Interviewer: How does a nanobody grip a site where greasy helical side chains lie beside a strand with polar backbone groups to satisfy? The target is a TonB family protein from Hymenobacter.

Target sequence: MQQDSMRAALFWSKTPLLKRGIGQRFERKQLIPEDNTYFSYIARMISFPVEAMRAMTEGTVTMRLTIDAAGRVVDSKLVESTIPTGAAGEASMVQQAQCVLRQVRFEPSTGGSEEVLRVSYAVN

Starting nanobody: QVQLVESGGGLVQAGGSLRLSCAASGFTVDDNFIHWYRQAPGKEREWVAAIDADGGTTHYADSVKGRFTISRDNAKNTVYLQMNSLKPEDTAVYYCNVVLYEHALTLKQYWGQGTQVTVSA

The two are predicted to dock like this:
Amino acid sequence: MQQDSMRAALFWSKTPLLKRGIGQRFERKQLIPEDNTYFSYIARMISFPVEAMRAMTEGTVTMRLTIDAAGRVVDSKLVESTIPTGAAGEASMVQQAQCVLRQVRFEPSTGGSEEVLRVSYAVN
Amino acid sequence: QVQLVESGGGLVQAGGSLRLSCAASGFTVDDNFIHWYRQAPGKEREWVAAIDADGGTTHYADSVKGRFTISRDNAKNTVYLQMNSLKPEDTAVYYCNVVLYEHALTLKQYWGQGTQVTVSA
Repeated sequence: MQQDSMRAALFWSKTPLLKRGIGQRFERKQLIPEDNTYFSYIARMISFPVEAMRAMTEGTVTMRLTIDAAGRVVDSKLVESTIPTGAAGEASMVQQAQCVLRQVRFEPSTGGSEEVLRVSYAVN
Repeated sequence: QVQLVESGGGLVQAGGSLRLSCAASGFTVDDNFIHWYRQAPGKEREWVAAIDADGGTTHYADSVKGRFTISRDNAKNTVYLQMNSLKPEDTAVYYCNVVLYEHALTLKQYWGQGTQVTVSA
């Protein structure tokens, strides 16, 4: 059985709290240093699925996260996928992105919010 | 910038040994999960072995366990696959692979060009 990088990434001992608005800051090219640190952590938790690696499948998965006042992700919806329909590993790539993004935590706030985040799977 | 170059393939008799090398540039092998894959004619690419970043824990496909050993030399930034007790079914092009994370949530696979291993009966 192939070992996936998610197990290696879960080896890290502490999950930082994300500042709300990170999705908007990314789209405006206004990420702060804390955002980059957390993106680096999240990326290491995502596994490139084996079937996708074998077939060199690429694309992006855009997820809308619903976050409660406590900072927990309480829902996630696929907004867009550019991975070719039916491509090897497509379902697993979406599932990996969703699984990892549901584990992220945000700083508490006075109310709920939404974040749009994009995971990119690329091949050189 | 990022590059993986495999070498060490060749023709060998069944029962023989080869050592493959994967020379890396643009990243360090001790900070990343490095994989070997292989692809036989007419078949899909299959995972063979991996060495992880922390502590260098090694992982193997059942079909090669006990016969193949993955290792690395951090000073040479190179990963090796020692292949012993080779069988004709090990005949394939062998590729090394790394997944690097890039700015934001980007995971990017890098593959070498591959090295041919042919095991004759």

Designer: It starts by laying CDR3 along that strand, making backbone hydrogen bonds to target Ser120, Ala122 and Asn124, with each chain numbered sequentially. All structures and binding changes here are computational predictions, not observations. Each mutant is compared with its parent, the best design so far.

Interviewer: What does Phe33Pro/Leu107Ile do?

Designer: Binder Phe33, in CDR1, grazes target Asp4, while Leu107, in CDR3, rests against target Ile46 and pairs with the strand. The predicted effect is positive, and this becomes the parent. Pro33 has no lasting contact, but Ile107 keeps the old interactions and adds target Phe48 and Tyr121. Its β-branched shape may suit a strand, though neither mutation is tested alone.

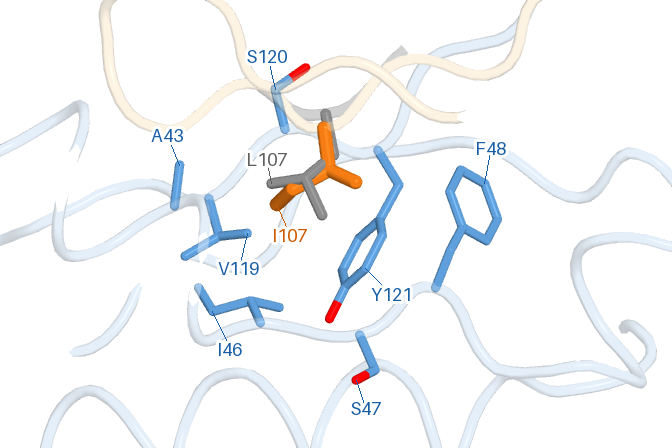
Leu107Ile near target Ile46, Phe48 and Tyr121, with the old side chain gray, the new one orange and target residues blue. Here and below, any dashes link polar atoms that lie close in one sampled model; a bond that most other predictions lack is treated as absent in the text.

Interviewer: And Leu105Gln?

Designer: Binder Leu105, in CDR3, nestles among target Phe39, Ile42, Ala43, Arg118 and Val119, and its backbone bonds to Ser120. The mutation is expected to reduce affinity sharply. The mutant cannot be placed reliably on the target, so its contacts are unknown, but burying a polar amide in such oily surroundings is probably costly.

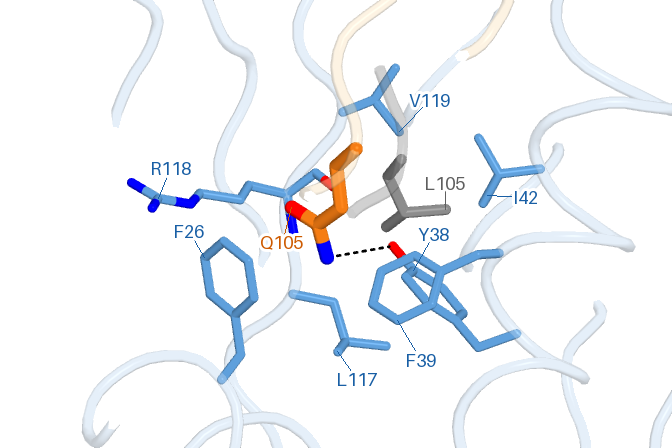
Leu105Gln with target Phe39, Ile42 and Val119.

Interviewer: How about Leu105Pro?

Designer: This replaces the same enclosed leucine, and it underperforms badly in silico. Pro105 retains the bond to target Ser120, but of the surrounding side chains it meets only Phe39. Being nonpolar is apparently insufficient without leucine's reach.

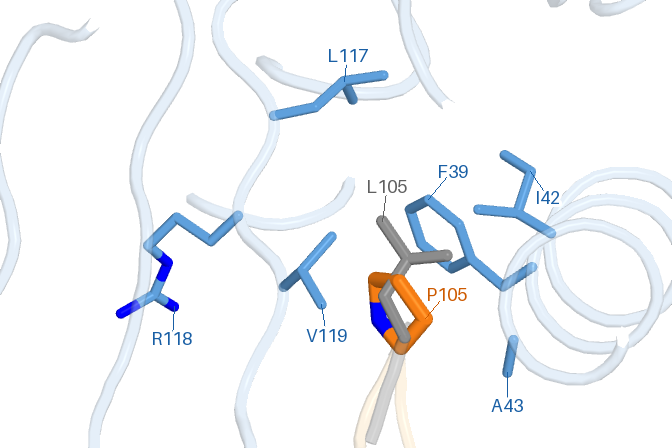
Leu105Pro beside target Phe39, Ile42 and Ala43.

Interviewer: What happens next door with Ala104Gly?

Designer: The binder's alanine touches target Phe26. Removing its methyl group is predicted to be beneficial, and the mutation is kept. Gly104 only brushes target Phe26 and Phe39, while binder His103 now settles against Phe26. Extra backbone freedom may let the loop adjust.

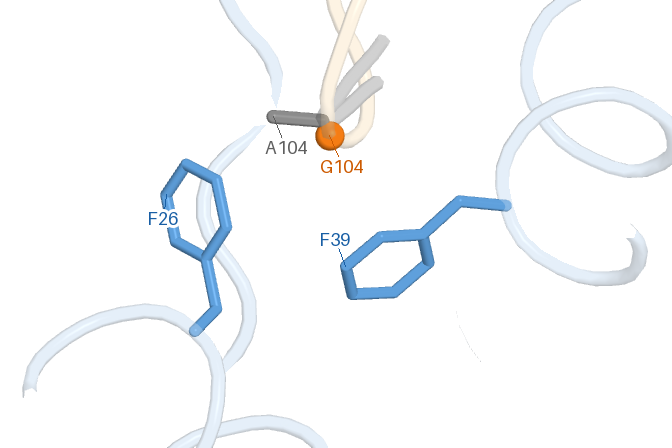
Ala104Gly beside target Phe26 and Phe39.

Interviewer: What about Gln109Tyr, further along CDR3?

Designer: Binder Gln109 lies against target Phe48, Met53 and Val123, with backbone bonds to Ala122 and Asn124. The mutant is a poorer predicted binder. Tyrosine keeps all of that, reaches target Met56 and hydrogen bonds to the backbone of Ala52 and Thr57, while binder Val99 loses target Met53. Crowding is possible, but the contacts do not really explain the result.

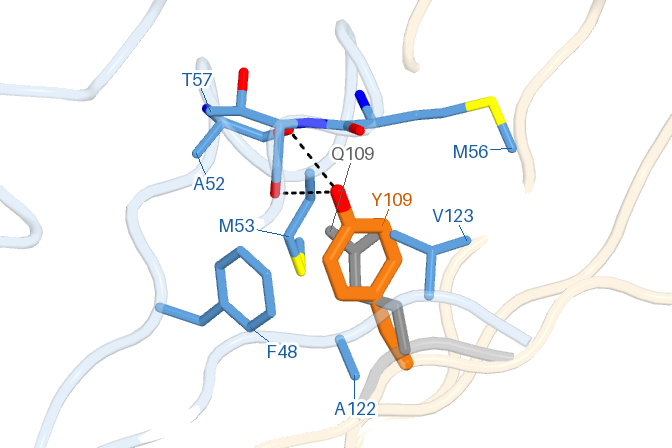
Gln109Tyr among target Phe48, Met53, Met56 and Val123.

Interviewer: How does Pro33Trp fare?

Designer: Binder Pro33 has no regular partner on the target, and the swap is predicted to be neutral, so proline stays. Tryptophan reaches target Met1 and Gln3, but a chain end is often mobile and may offer little reward.

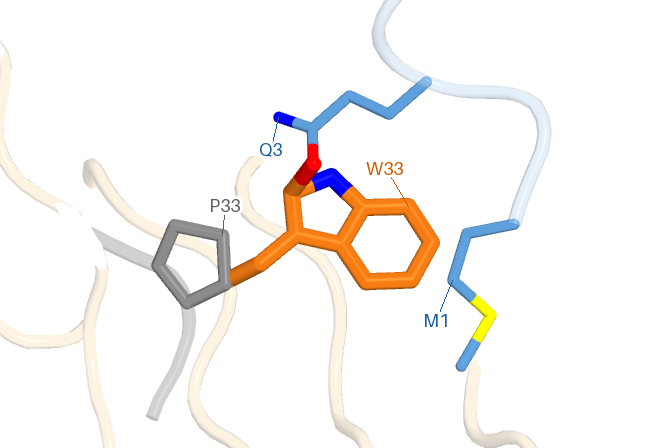
Pro33Trp near target Met1 and Gln3.

Interviewer: And Gly104Ser?

Designer: The parent's glycine skims target Phe26 and Phe39. Here the predicted effect is negative. Serine contacts Phe26, binder His103 trades that residue for target Asn36, and binder Leu105 loses target Ala43. This particular side chain seems to disturb how its neighbors sit.

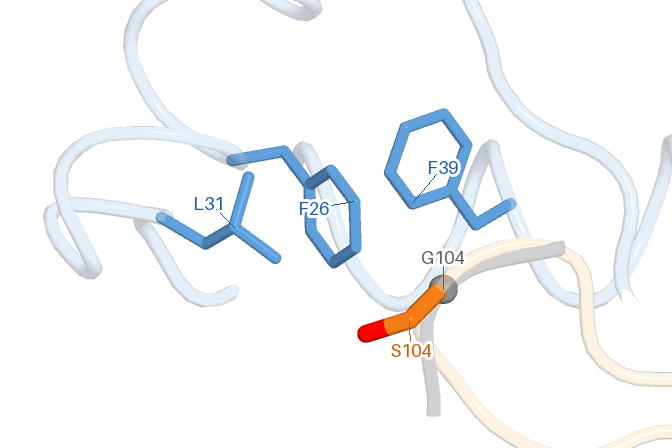
Gly104Ser with target Phe26, Leu31 and Phe39.

Interviewer: What follows from Ile107Gly?

Designer: Binder Ile107 leans on target Ile46 and Phe48 and makes backbone bonds to Ser120 and Ala122. Glycine is predicted to be strongly deleterious. Only the Ser120 bond survives there, the nanobody shifts, and binder Val99, Tyr101 and Leu105 lose contacts too. The hydrophobic side chain likely holds the paired strand in place.

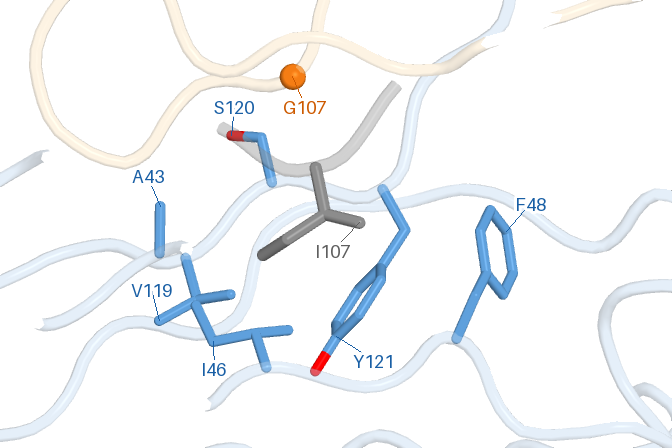
Ile107Gly beside target Ile46, Phe48 and Ser120.

Interviewer: What about Gly104Glu/Gln109Gly?

Designer: Binder Gly104 lightly touches target Phe26 and Phe39, while Gln109 meets target Phe48, Met53 and Val123. The pair outperforms the parent in silico and is carried forward. Glu104 lies against target Phe26 and Leu31. Gly109 gives up the side-chain contacts but keeps its backbone bonds, and binder Trp111 takes over from Val99 against target Met53. Glutamate's methylenes may supply useful packing, or glycine may relieve crowding; the two contributions cannot be separated.

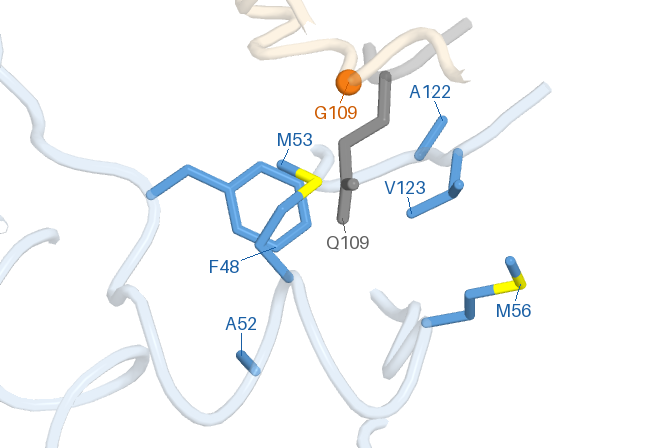
Gln109Gly near target Phe48, Met53 and Val123.

Interviewer: What does Pro33Trp do in this parent?

Designer: The binder's proline still lacks a stable contact. Predicted affinity is essentially unchanged, and the parent stands. This time tryptophan finds no lasting partner either, suggesting that the position is peripheral.

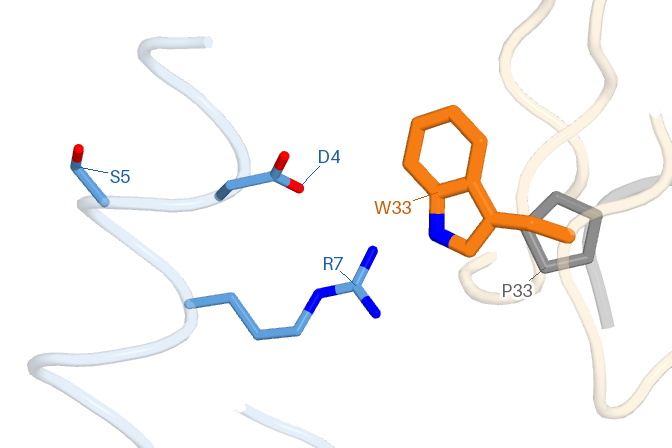
Pro33Trp with target Asp4, Ser5 and Arg7.

Interviewer: And Tyr101Lys/Gly109Phe?

Designer: Binder Tyr101, in CDR3, rests on target Ala43 and Arg44, and Gly109 bonds to the backbone of target Ala122 and Asn124. The combination is expected to reduce affinity. Lys101 hydrogen bonds to the backbone of target Arg44 and Ile46. Phe109 reaches target Phe48, Met53, Met56 and Val123 but loses the Asn124 bond, and binder Lys108 and Tyr110 also let go of Asn124. Given the earlier tyrosine result, I suspect the ring at 109, though lysine may contribute.

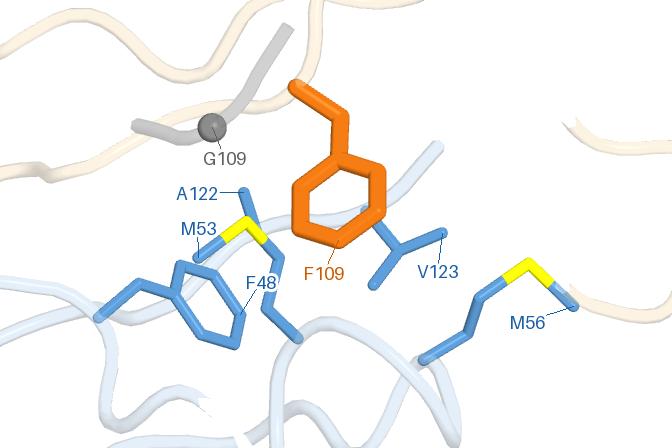
Gly109Phe among target Phe48, Met53, Met56 and Val123.

Interviewer: What of His35Val?

Designer: Binder His35, in CDR1, makes no persistent contact. The mutation is predicted to be neutral and is not retained. Valine does not engage the target either, which probably explains the indifference.

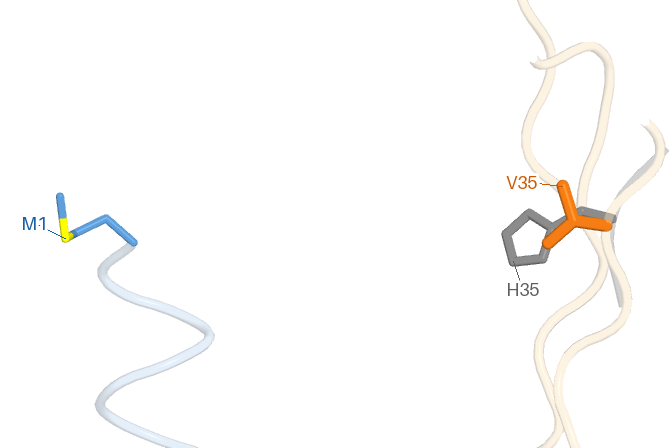
His35Val with target Met1.

Interviewer: How does Tyr101Asn compare?

Designer: The binder's tyrosine covers target Ala43 and Arg44, on a helix. The mutant performs about the same in silico, so tyrosine remains. Asparagine keeps both contacts and hydrogen bonds to the backbone of target Ser40, so the ring appears dispensable.

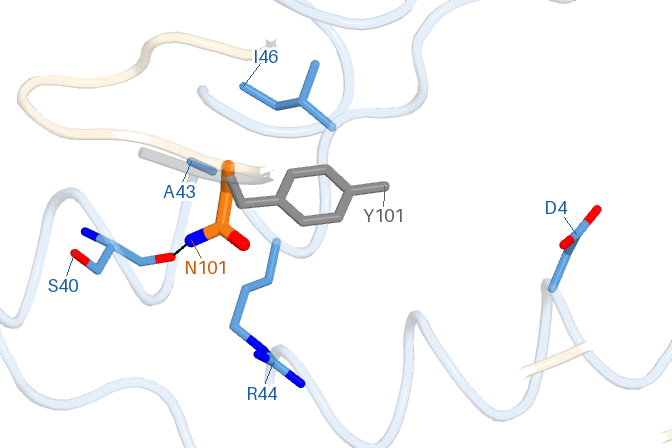
Tyr101Asn near target Ser40, Ala43 and Arg44.

Interviewer: And Val99Ala?

Designer: Binder Val99, in CDR3, presses against target Phe48. Trimming it is expected to enhance affinity, and this becomes the parent. Alanine only grazes target Phe48 and Met53, but binder framework residues Tyr37 and Trp47 now reach target Val50, and binder Lys108 regains target Val123. A smaller side chain may let the framework settle closer.

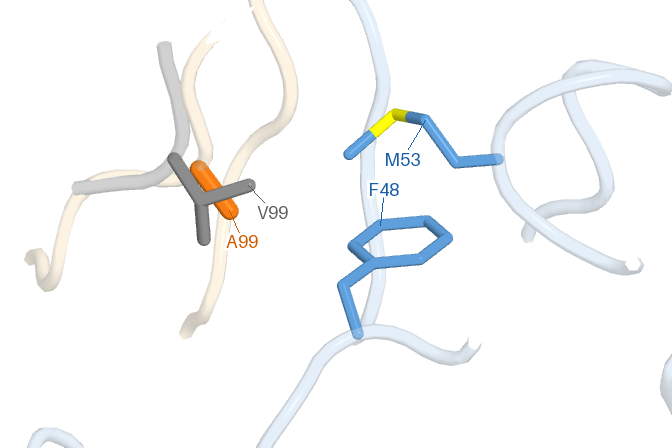
Val99Ala beside target Phe48 and Met53.

Interviewer: What does Val98Leu/Ile107Ser do?

Designer: Binder Val98 has only glancing contact with target Met53, whereas Ile107 sits against target Ile46 and Phe48. This mutant is a far poorer predicted binder. Leu98 remains marginal, and Ser107 still hydrogen bonds to the strand but loses the hydrophobic contacts. The nanobody shifts, breaking the salt bridge from its Glu44 to target Arg54. Serine is the likelier cause, since glycine there is so damaging alone.

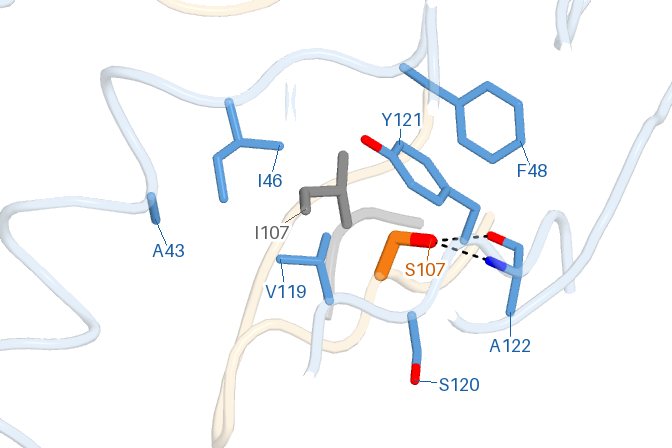
Ile107Ser near target Ile46, Phe48, Ser120 and Ala122.

Interviewer: And Lys108Met/Tyr110Ser?

Designer: In CDR3, binder Lys108 runs along target Ala122, Val123 and Asn124, and Tyr110 also meets Asn124. The predicted effect is strongly negative. Met108 loses target Val123, which Ser110 merely brushes after giving up Asn124. Binder Tyr37 changes partners, and the Glu44 salt bridge disappears. Losing aromatic cover, or a positive charge near the end of the target chain, may unsettle the interface, but neither is isolated.

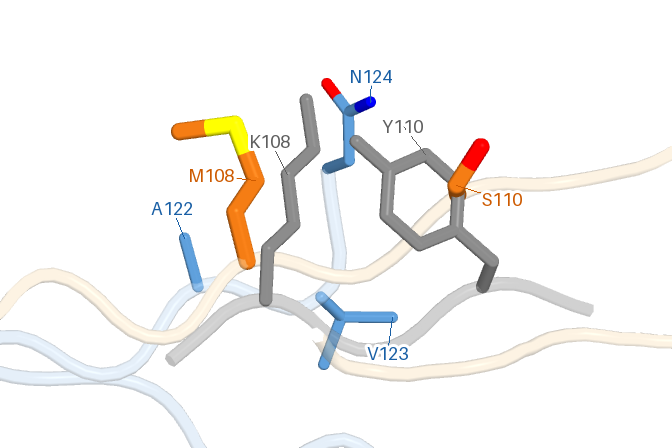
Lys108Met/Tyr110Ser beside target Ala122, Val123 and Asn124.

Interviewer: Which design comes out best overall?

Designer: The one carrying Phe33Pro/Val99Ala/Ala104Glu/Leu107Ile/Gln109Gly. It far outperforms the starting nanobody in silico, and its interface is modelled with confidence.

Final sequence: QVQLVESGGGLVQAGGSLRLSCAASGFTVDDNPIHWYRQAPGKEREWVAAIDADGGTTHYADSVKGRFTISRDNAKNTVYLQMNSLKPEDTAVYYCNVALYEHELTIKGYWGQGTQVTVSA

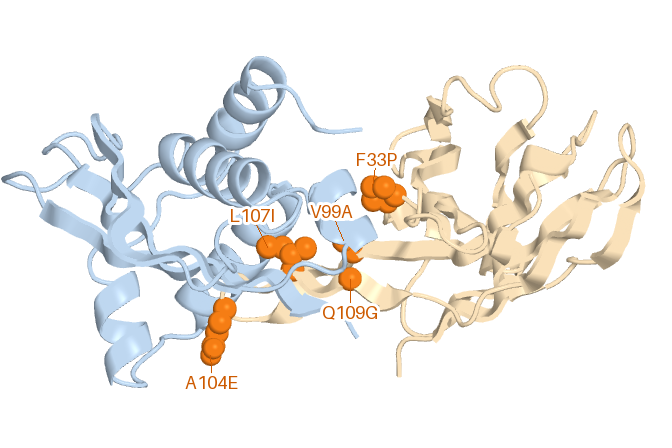
The whole final complex, with the target pale blue, the binder pale orange and side chains that differ from the start as orange spheres.

Interviewer: So what does this target want from a binder?

Designer: The predictions favor a CDR3 that pairs its backbone, through binder positions 105, 107 and 109, with target Ser120, Ala122 and Asn124. Branched hydrophobic side chains anchor that pairing: Leu105 among target Phe39, Ile42, Ala43 and Val119, and Ile107 against target Ile46 and Phe48. Shortening these anchors or making them polar is strongly disfavored.

Around them, the predictions favor a small residue at binder 99 and accept glycine at 109 together with glutamate at 104, a position that follows no simple size rule. They support keeping binder Lys108 and Tyr110 at the end of the target strand, along with the framework contacts: Tyr37 and Trp47 on target Val50, Glu44 with target Arg54, and Trp111 on target Met53 and Met56. Binder positions 33 and 35 seem to matter little, and 101 accepts either tyrosine or asparagine. Aromatic rings at 109 are best avoided, since they add contacts yet appear only in mutants with weaker predicted binding.